# Editing a minibinder against a bacterial Aha1-like domain

Our target was a bacterial protein with a domain of the Activator of Hsp90 ATPase homologue 1/2-like C-terminal family. Its binding site was a methionine-rich surface of helices and loops, bordered by charged side chains. The starting binder, 91 residues long, met it mainly through helices 2 and 3.

Target sequence: MLDPVIKTIEVPCGQQQAFDIFCDMATWWPLEKRSMSLMRAGGPAKGLSVEARLGGQIVETAIDDDEHHWGTFTKFDAHHHLQLDFHMGLPPEQSGQVDVTFTPLSATTTRVELVHSNWEGYGDMAEMMLNGYGSSWGLLFEEAYAGACK

Starting binder: GEIVFKSAKEAFEAFLKEVEEDLEAGKIPEEAKEEVRKFVKMARRSLKAPSEGSKILLLKGLFFMAEMSEDPGLKEALRRVQRLVYNLFNQ

Every structure and outcome here came from computer prediction, with nothing measured at the bench.

## Helix 3 and the surrounding helices

The first design combined Phe39Lys, Lys60Met and Leu74Val, in helices 2, 3 and 4, and predicted binding fell sharply. Phe39 had rested on the target's Met125 and Met128. Lys60 had lain among target methionines, hydrogen-bonding to Tyr133 and the Met88 backbone, which a methionine side chain could hardly do. Leu74 had no stable contact. No reliable complex emerged, so the blame could not be divided.

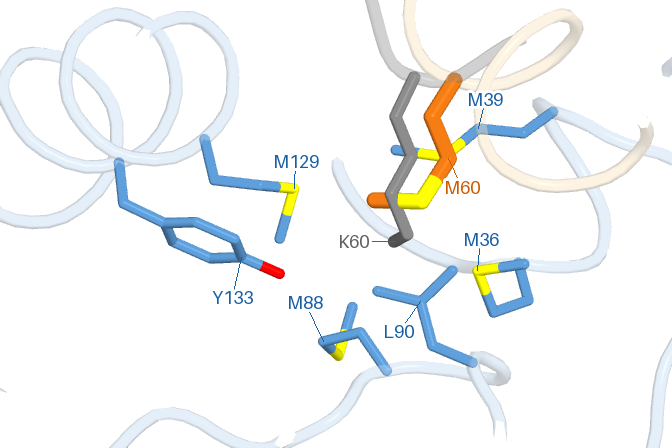
Lys60Met, with the old side chain in gray, the new in orange, and target residues including Met39, Met88 and Tyr133 in blue. In every panel, a dashed line is a polar contact in that particular model; the text counts only contacts that most of the models share.

Next came Glu52Arg, Lys60Pro and Phe64Asn, all in helix 3, and these were expected to hurt badly. Glu52 had formed a salt bridge with the target's Arg40, and Phe64 had covered its Met129, Gly132 and Tyr133. Charge repulsion, a helix-breaking proline and the loss of a ring were all plausible causes, but the placement was too uncertain to tell.

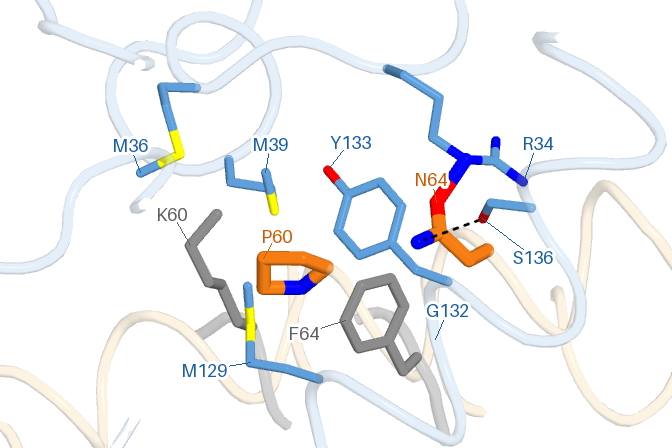
Lys60Pro and Phe64Asn, with target residues including Met39, Met129, Gly132 and Tyr133.

With Glu52Lys, Ile56Thr and Phe64Tyr, predicted binding was again greatly reduced, and the model found no convincing arrangement. Besides reversing the charge near the target's Arg40, this design put hydroxyl groups at two greasy positions of helix 3, including the one where Ile56 had met the target's Met36 and Leu90. Any of these could have mattered.

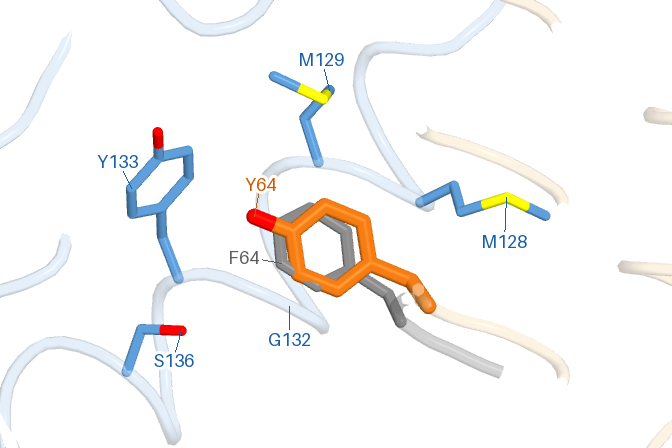
Phe64Tyr, with the target's Met128, Met129, Gly132, Tyr133 and Ser136.

Asp22Asn, in helix 1, left predicted binding essentially unchanged. Neither side chain had a lasting contact with the target, so removing this charge probably meant little to the interface. The starting binder remained the best design so far.

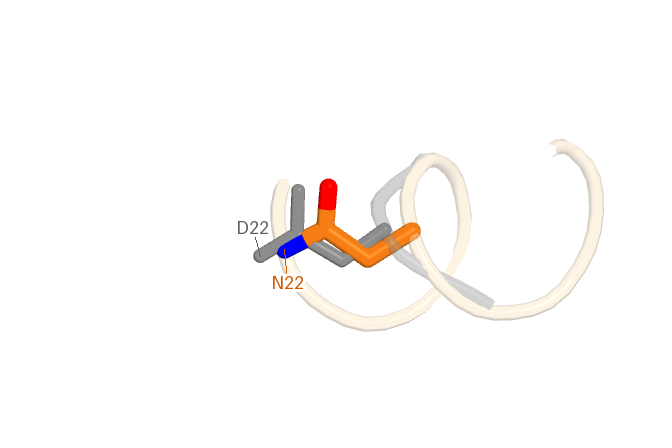
Asp22Asn, with no target residue near enough to be shown.

Lys38Tyr in helix 2, with Leu57His and Gly61Leu in helix 3, was expected to hurt severely. Lys38 had leaned on the target's Asp124, Leu57 had nestled against Leu90, Tyr122 and Met129, and Gly61 had just grazed Met125, Met128 and Met129. Histidine may have been too polar, or leucine too bulky for glycine's place, but there was no trustworthy complex to inspect.

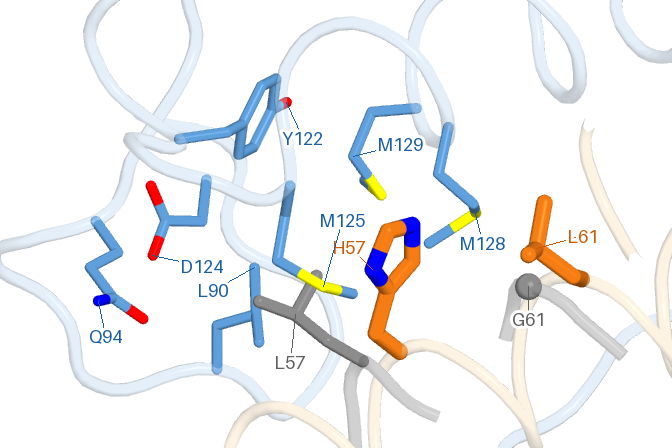
Leu57His and Gly61Leu, with target residues including Leu90, Tyr122, Met128 and Met129.

For Lys60Tyr alone, predicted binding stayed about level. Tyrosine kept the hydrogen bonds to the target's Tyr133 and Met88 backbone, and still lay against Met39, Leu90 and Met129. This suggested that a positive charge was optional here, and that a hydrophobic body with a hydrogen-bonding tip would serve. With no gain, the edit was left behind.

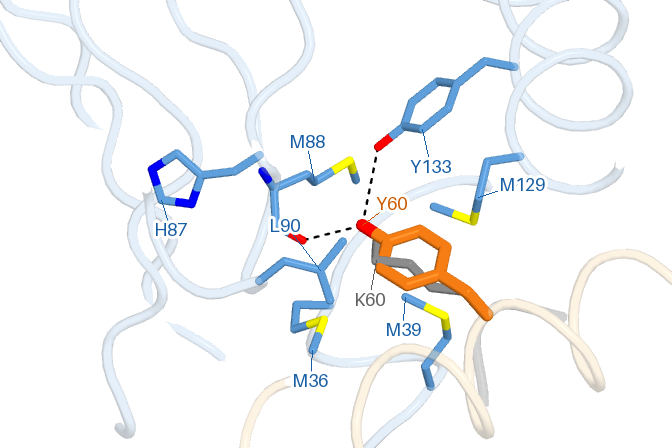
Lys60Tyr, with target residues including Met39, Met88, Leu90, Met129 and Tyr133.

The design with Arg45Lys, Ile56His and Leu57Gln showed a steep drop in predicted binding and could not be placed with confidence. Arg45, in helix 2, had formed a salt bridge with the target's Asp124, and lysine at least kept the charge. The likelier problem, though untested on its own, was making both helix 3 residues polar beside the target's Leu90.

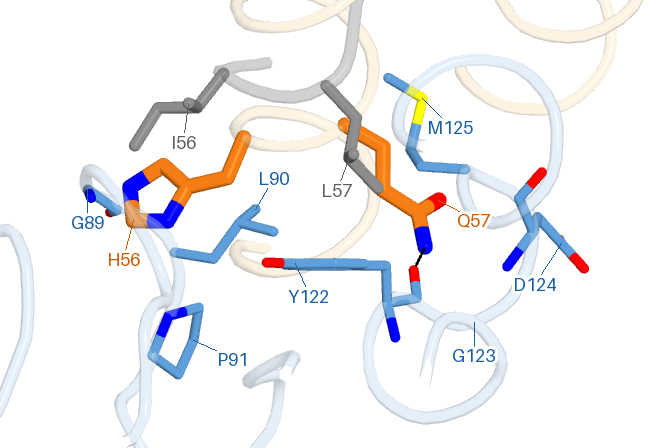
Leu57Gln and Ile56His, with target residues including Gly89, Leu90, Pro91 and Tyr122.

## Around the target's Met125 and Met128

Met65Arg, in helix 3, reduced predicted binding. The methionine had rested against the target's Met128, whereas arginine made no persistent contact. A charged tip probably made a poor partner for that nonpolar side chain, and a new contact between the binder's Leu57 and the target's Met125 did not make up the loss.

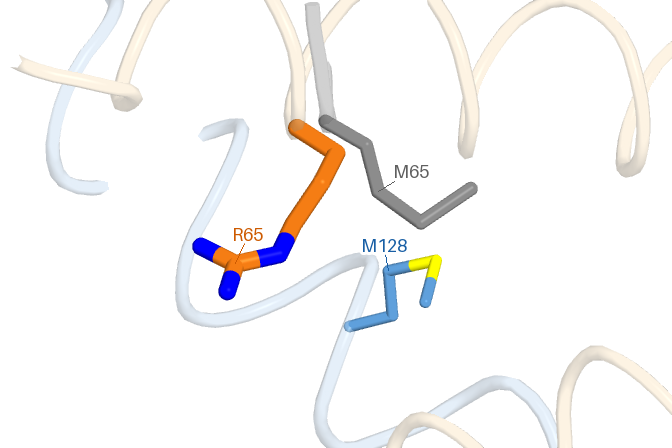
Met65Arg, with the target's Met128.

Met42Phe, in helix 2, improved predicted binding. Both side chains lay against the target's Met125, so the gain may have come from a better fit, since a broad, rigid ring pairs well with methionine's polarizable sulfur. Elsewhere, the binder's Ile56 traded the target's Met36 for Gly89. This became the best design so far, and Phe42 was carried forward.

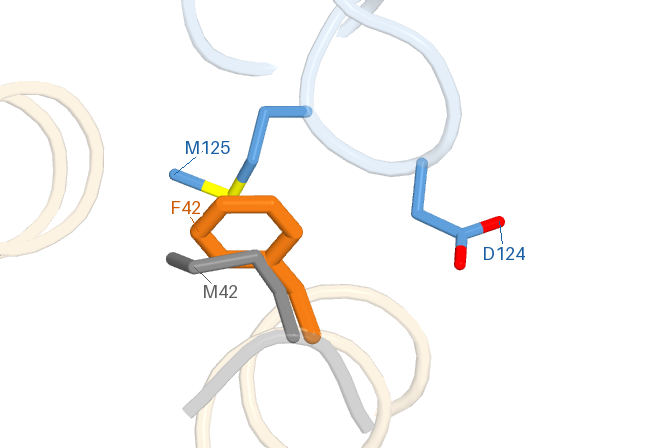
Met42Phe, with the target's Asp124 and Met125.

On that background, Phe64Gln was expected to hurt greatly. Glutamine hydrogen-bonded to the backbone of the target's Met128 and Gly132, but gave up the ring's packing against Met129 and Tyr133. The binder's Glu35, Lys38 and Lys41 also lost packing contacts. Glycine leaves an open patch on a helix, and covering the one at Gly132 with a flat ring was apparently worth more than the new hydrogen bonds.

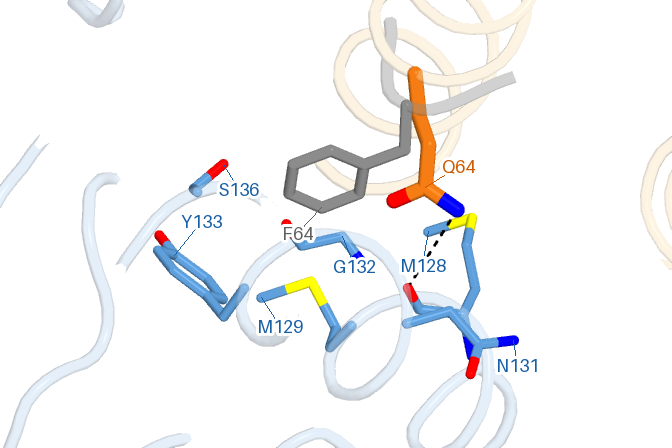
Phe64Gln, with target residues including Met128, Met129, Gly132 and Tyr133.

Phe39Leu, Phe64Ile and Asn90Asp together lowered predicted binding substantially. Leu39 still reached the target's Met125 and Met128, while Ile64 met Met128, Met129 and Gly132 but missed Tyr133. The binder's loop residue 90 lost a faint touch on the target's Arg40, and the same helix 2 packing slipped as in the previous design. Hydrophobicity alone may not have replaced the rings, although no edit was isolated.

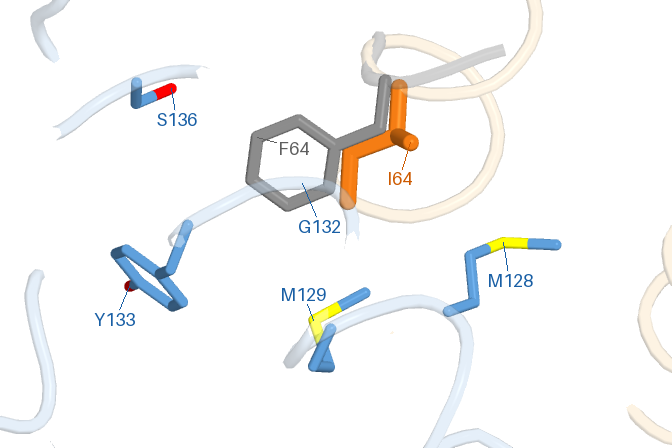
Phe64Ile, with the target's Met128, Met129, Gly132, Tyr133 and Ser136.

Glu35Ala, in helix 2, made little difference to predicted binding and was not kept. In the best design so far, Glu35 had packed against the target's Met128 and hydrogen-bonded to its backbone and to Asn131. Alanine only brushed Glu127 and Met128. Those bonds seemed to add little, perhaps because water could satisfy the same groups.

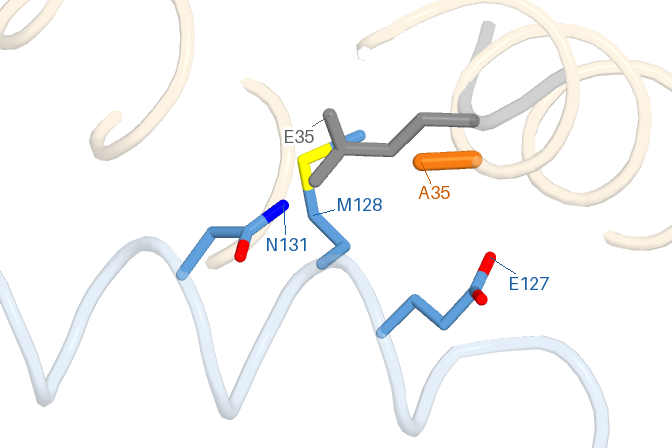
Glu35Ala, with the target's Glu127, Met128 and Asn131.

## Helices 1 and 4, and the patch at the target's Leu90

Ala8Leu in helix 1, with Leu74Glu and Gln82His in helix 4, was expected to help. Positions 8 and 74 had no regular target contact before or after, and position 82 only skimmed the target's Met39 either way. The binder's Ile56 lost its touch on Gly89. The contacts did not explain the gain, and no single edit could be credited. All three joined Phe42 in the new best design so far.

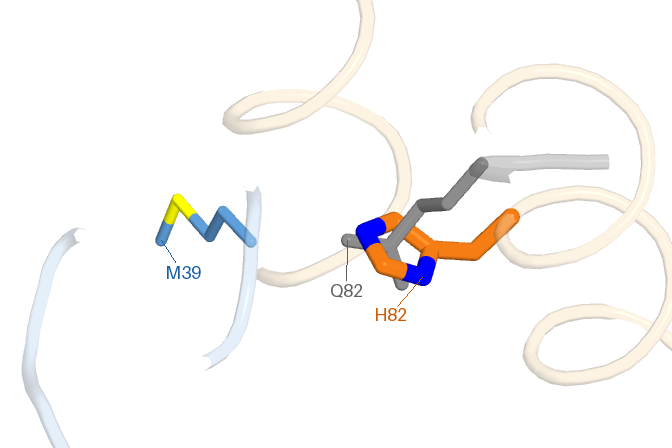
Gln82His, with the target's Met39.

Leu57Trp, back in helix 3, caused a large fall in predicted binding. Leucine had fitted among the target's Leu90, Tyr122 and Met129, and with tryptophan no dependable complex was found. The bulky indole probably lacked room. Together with the earlier designs carrying histidine or glutamine here, this suggested a preference for a medium-sized nonpolar side chain.

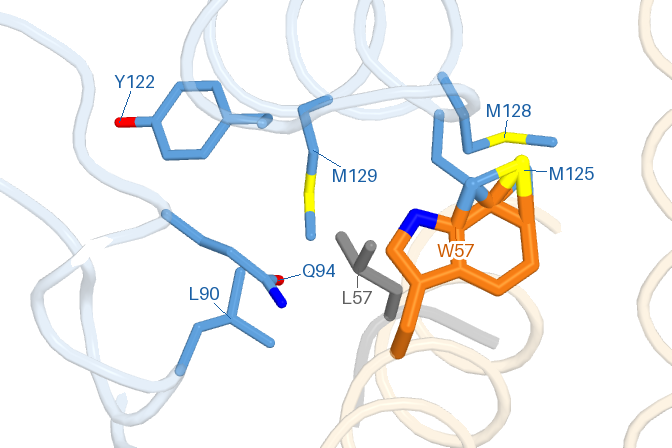
Leu57Trp, with target residues including Leu90, Tyr122, Met125 and Met129.

## Helix 2 beside the target's Asp124 and Glu127

With Glu35Trp, predicted binding was roughly unchanged. Tryptophan lay against the target's Glu127 and Met128, as glutamate had, but lacked the hydrogen bonds to Asn131 and the Met128 backbone. Since alanine had also been tolerated, this position seemed largely indifferent to size and charge. Glu35 stayed.

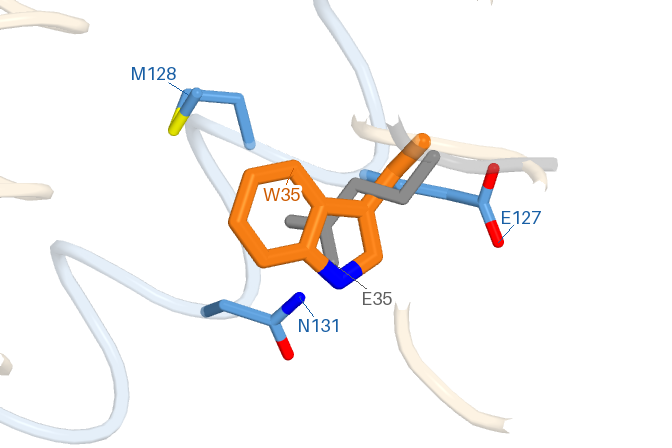
Glu35Trp, with the target's Glu127, Met128 and Asn131.

Lys38Pro likewise had no clear effect on predicted binding and was not adopted. Proline still touched the target's Asp124, although the binder's Glu35 lost its hydrogen bond to the Met128 backbone and its Glu34 came near the like-charged Glu127. Lysine had offered packing without a salt bridge, which may explain why its charge was dispensable.

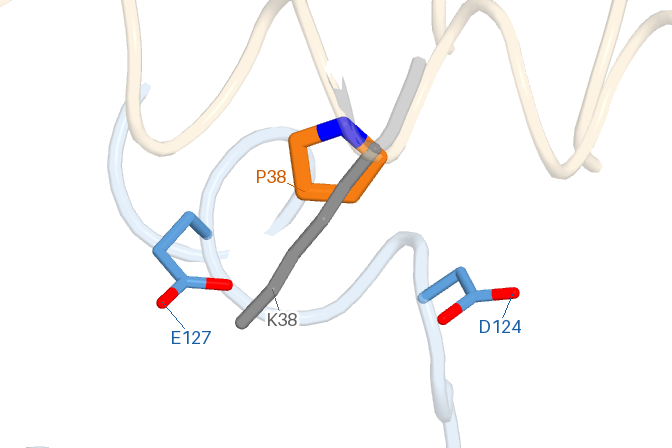
Lys38Pro, with the target's Asp124 and Glu127.

## What this target wanted from a binder

The best design overall carried Ala8Leu, Met42Phe, Leu74Glu and Gln82His, and its predicted binding was far better than that of the starting binder.

Final binder: GEIVFKSLKEAFEAFLKEVEEDLEAGKIPEEAKEEVRKFVKFARRSLKAPSEGSKILLLKGLFFMAEMSEDPGEKEALRRVHRLVYNLFNQ

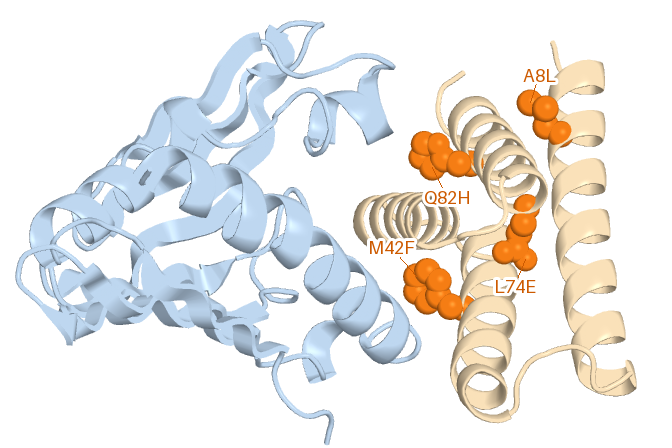
The whole final complex, with the target in pale blue, the binder in pale orange, and side chains that differ from the start as orange spheres.

The predictions favored a closely fitted hydrophobic center. Single edits gave the clearest evidence, supporting phenylalanine at binder position 64 over the target's Gly132 and Tyr133, leucine at 57 against Leu90, Tyr122 and Met129, methionine at 65 on Met128, and phenylalanine at 42 on Met125. Position 60 accepted lysine or tyrosine, each able to pack while hydrogen-bonding to the target's Tyr133 and Met88 backbone.

The binder's Phe39, Ile56 and Phe63 extended that center, while salt bridges joined its Lys41 and Arg45 to the target's Asp124, Glu52 to Arg40, and Glu67 to Arg34. These were worth preserving, though none was tested alone. Binder positions 22, 35 and 38 tolerated the substitutions tried there singly.

What the predictions discouraged was polar or charged side chains in place of the central nonpolar ones, even when they brought new hydrogen bonds, and too much bulk at position 57.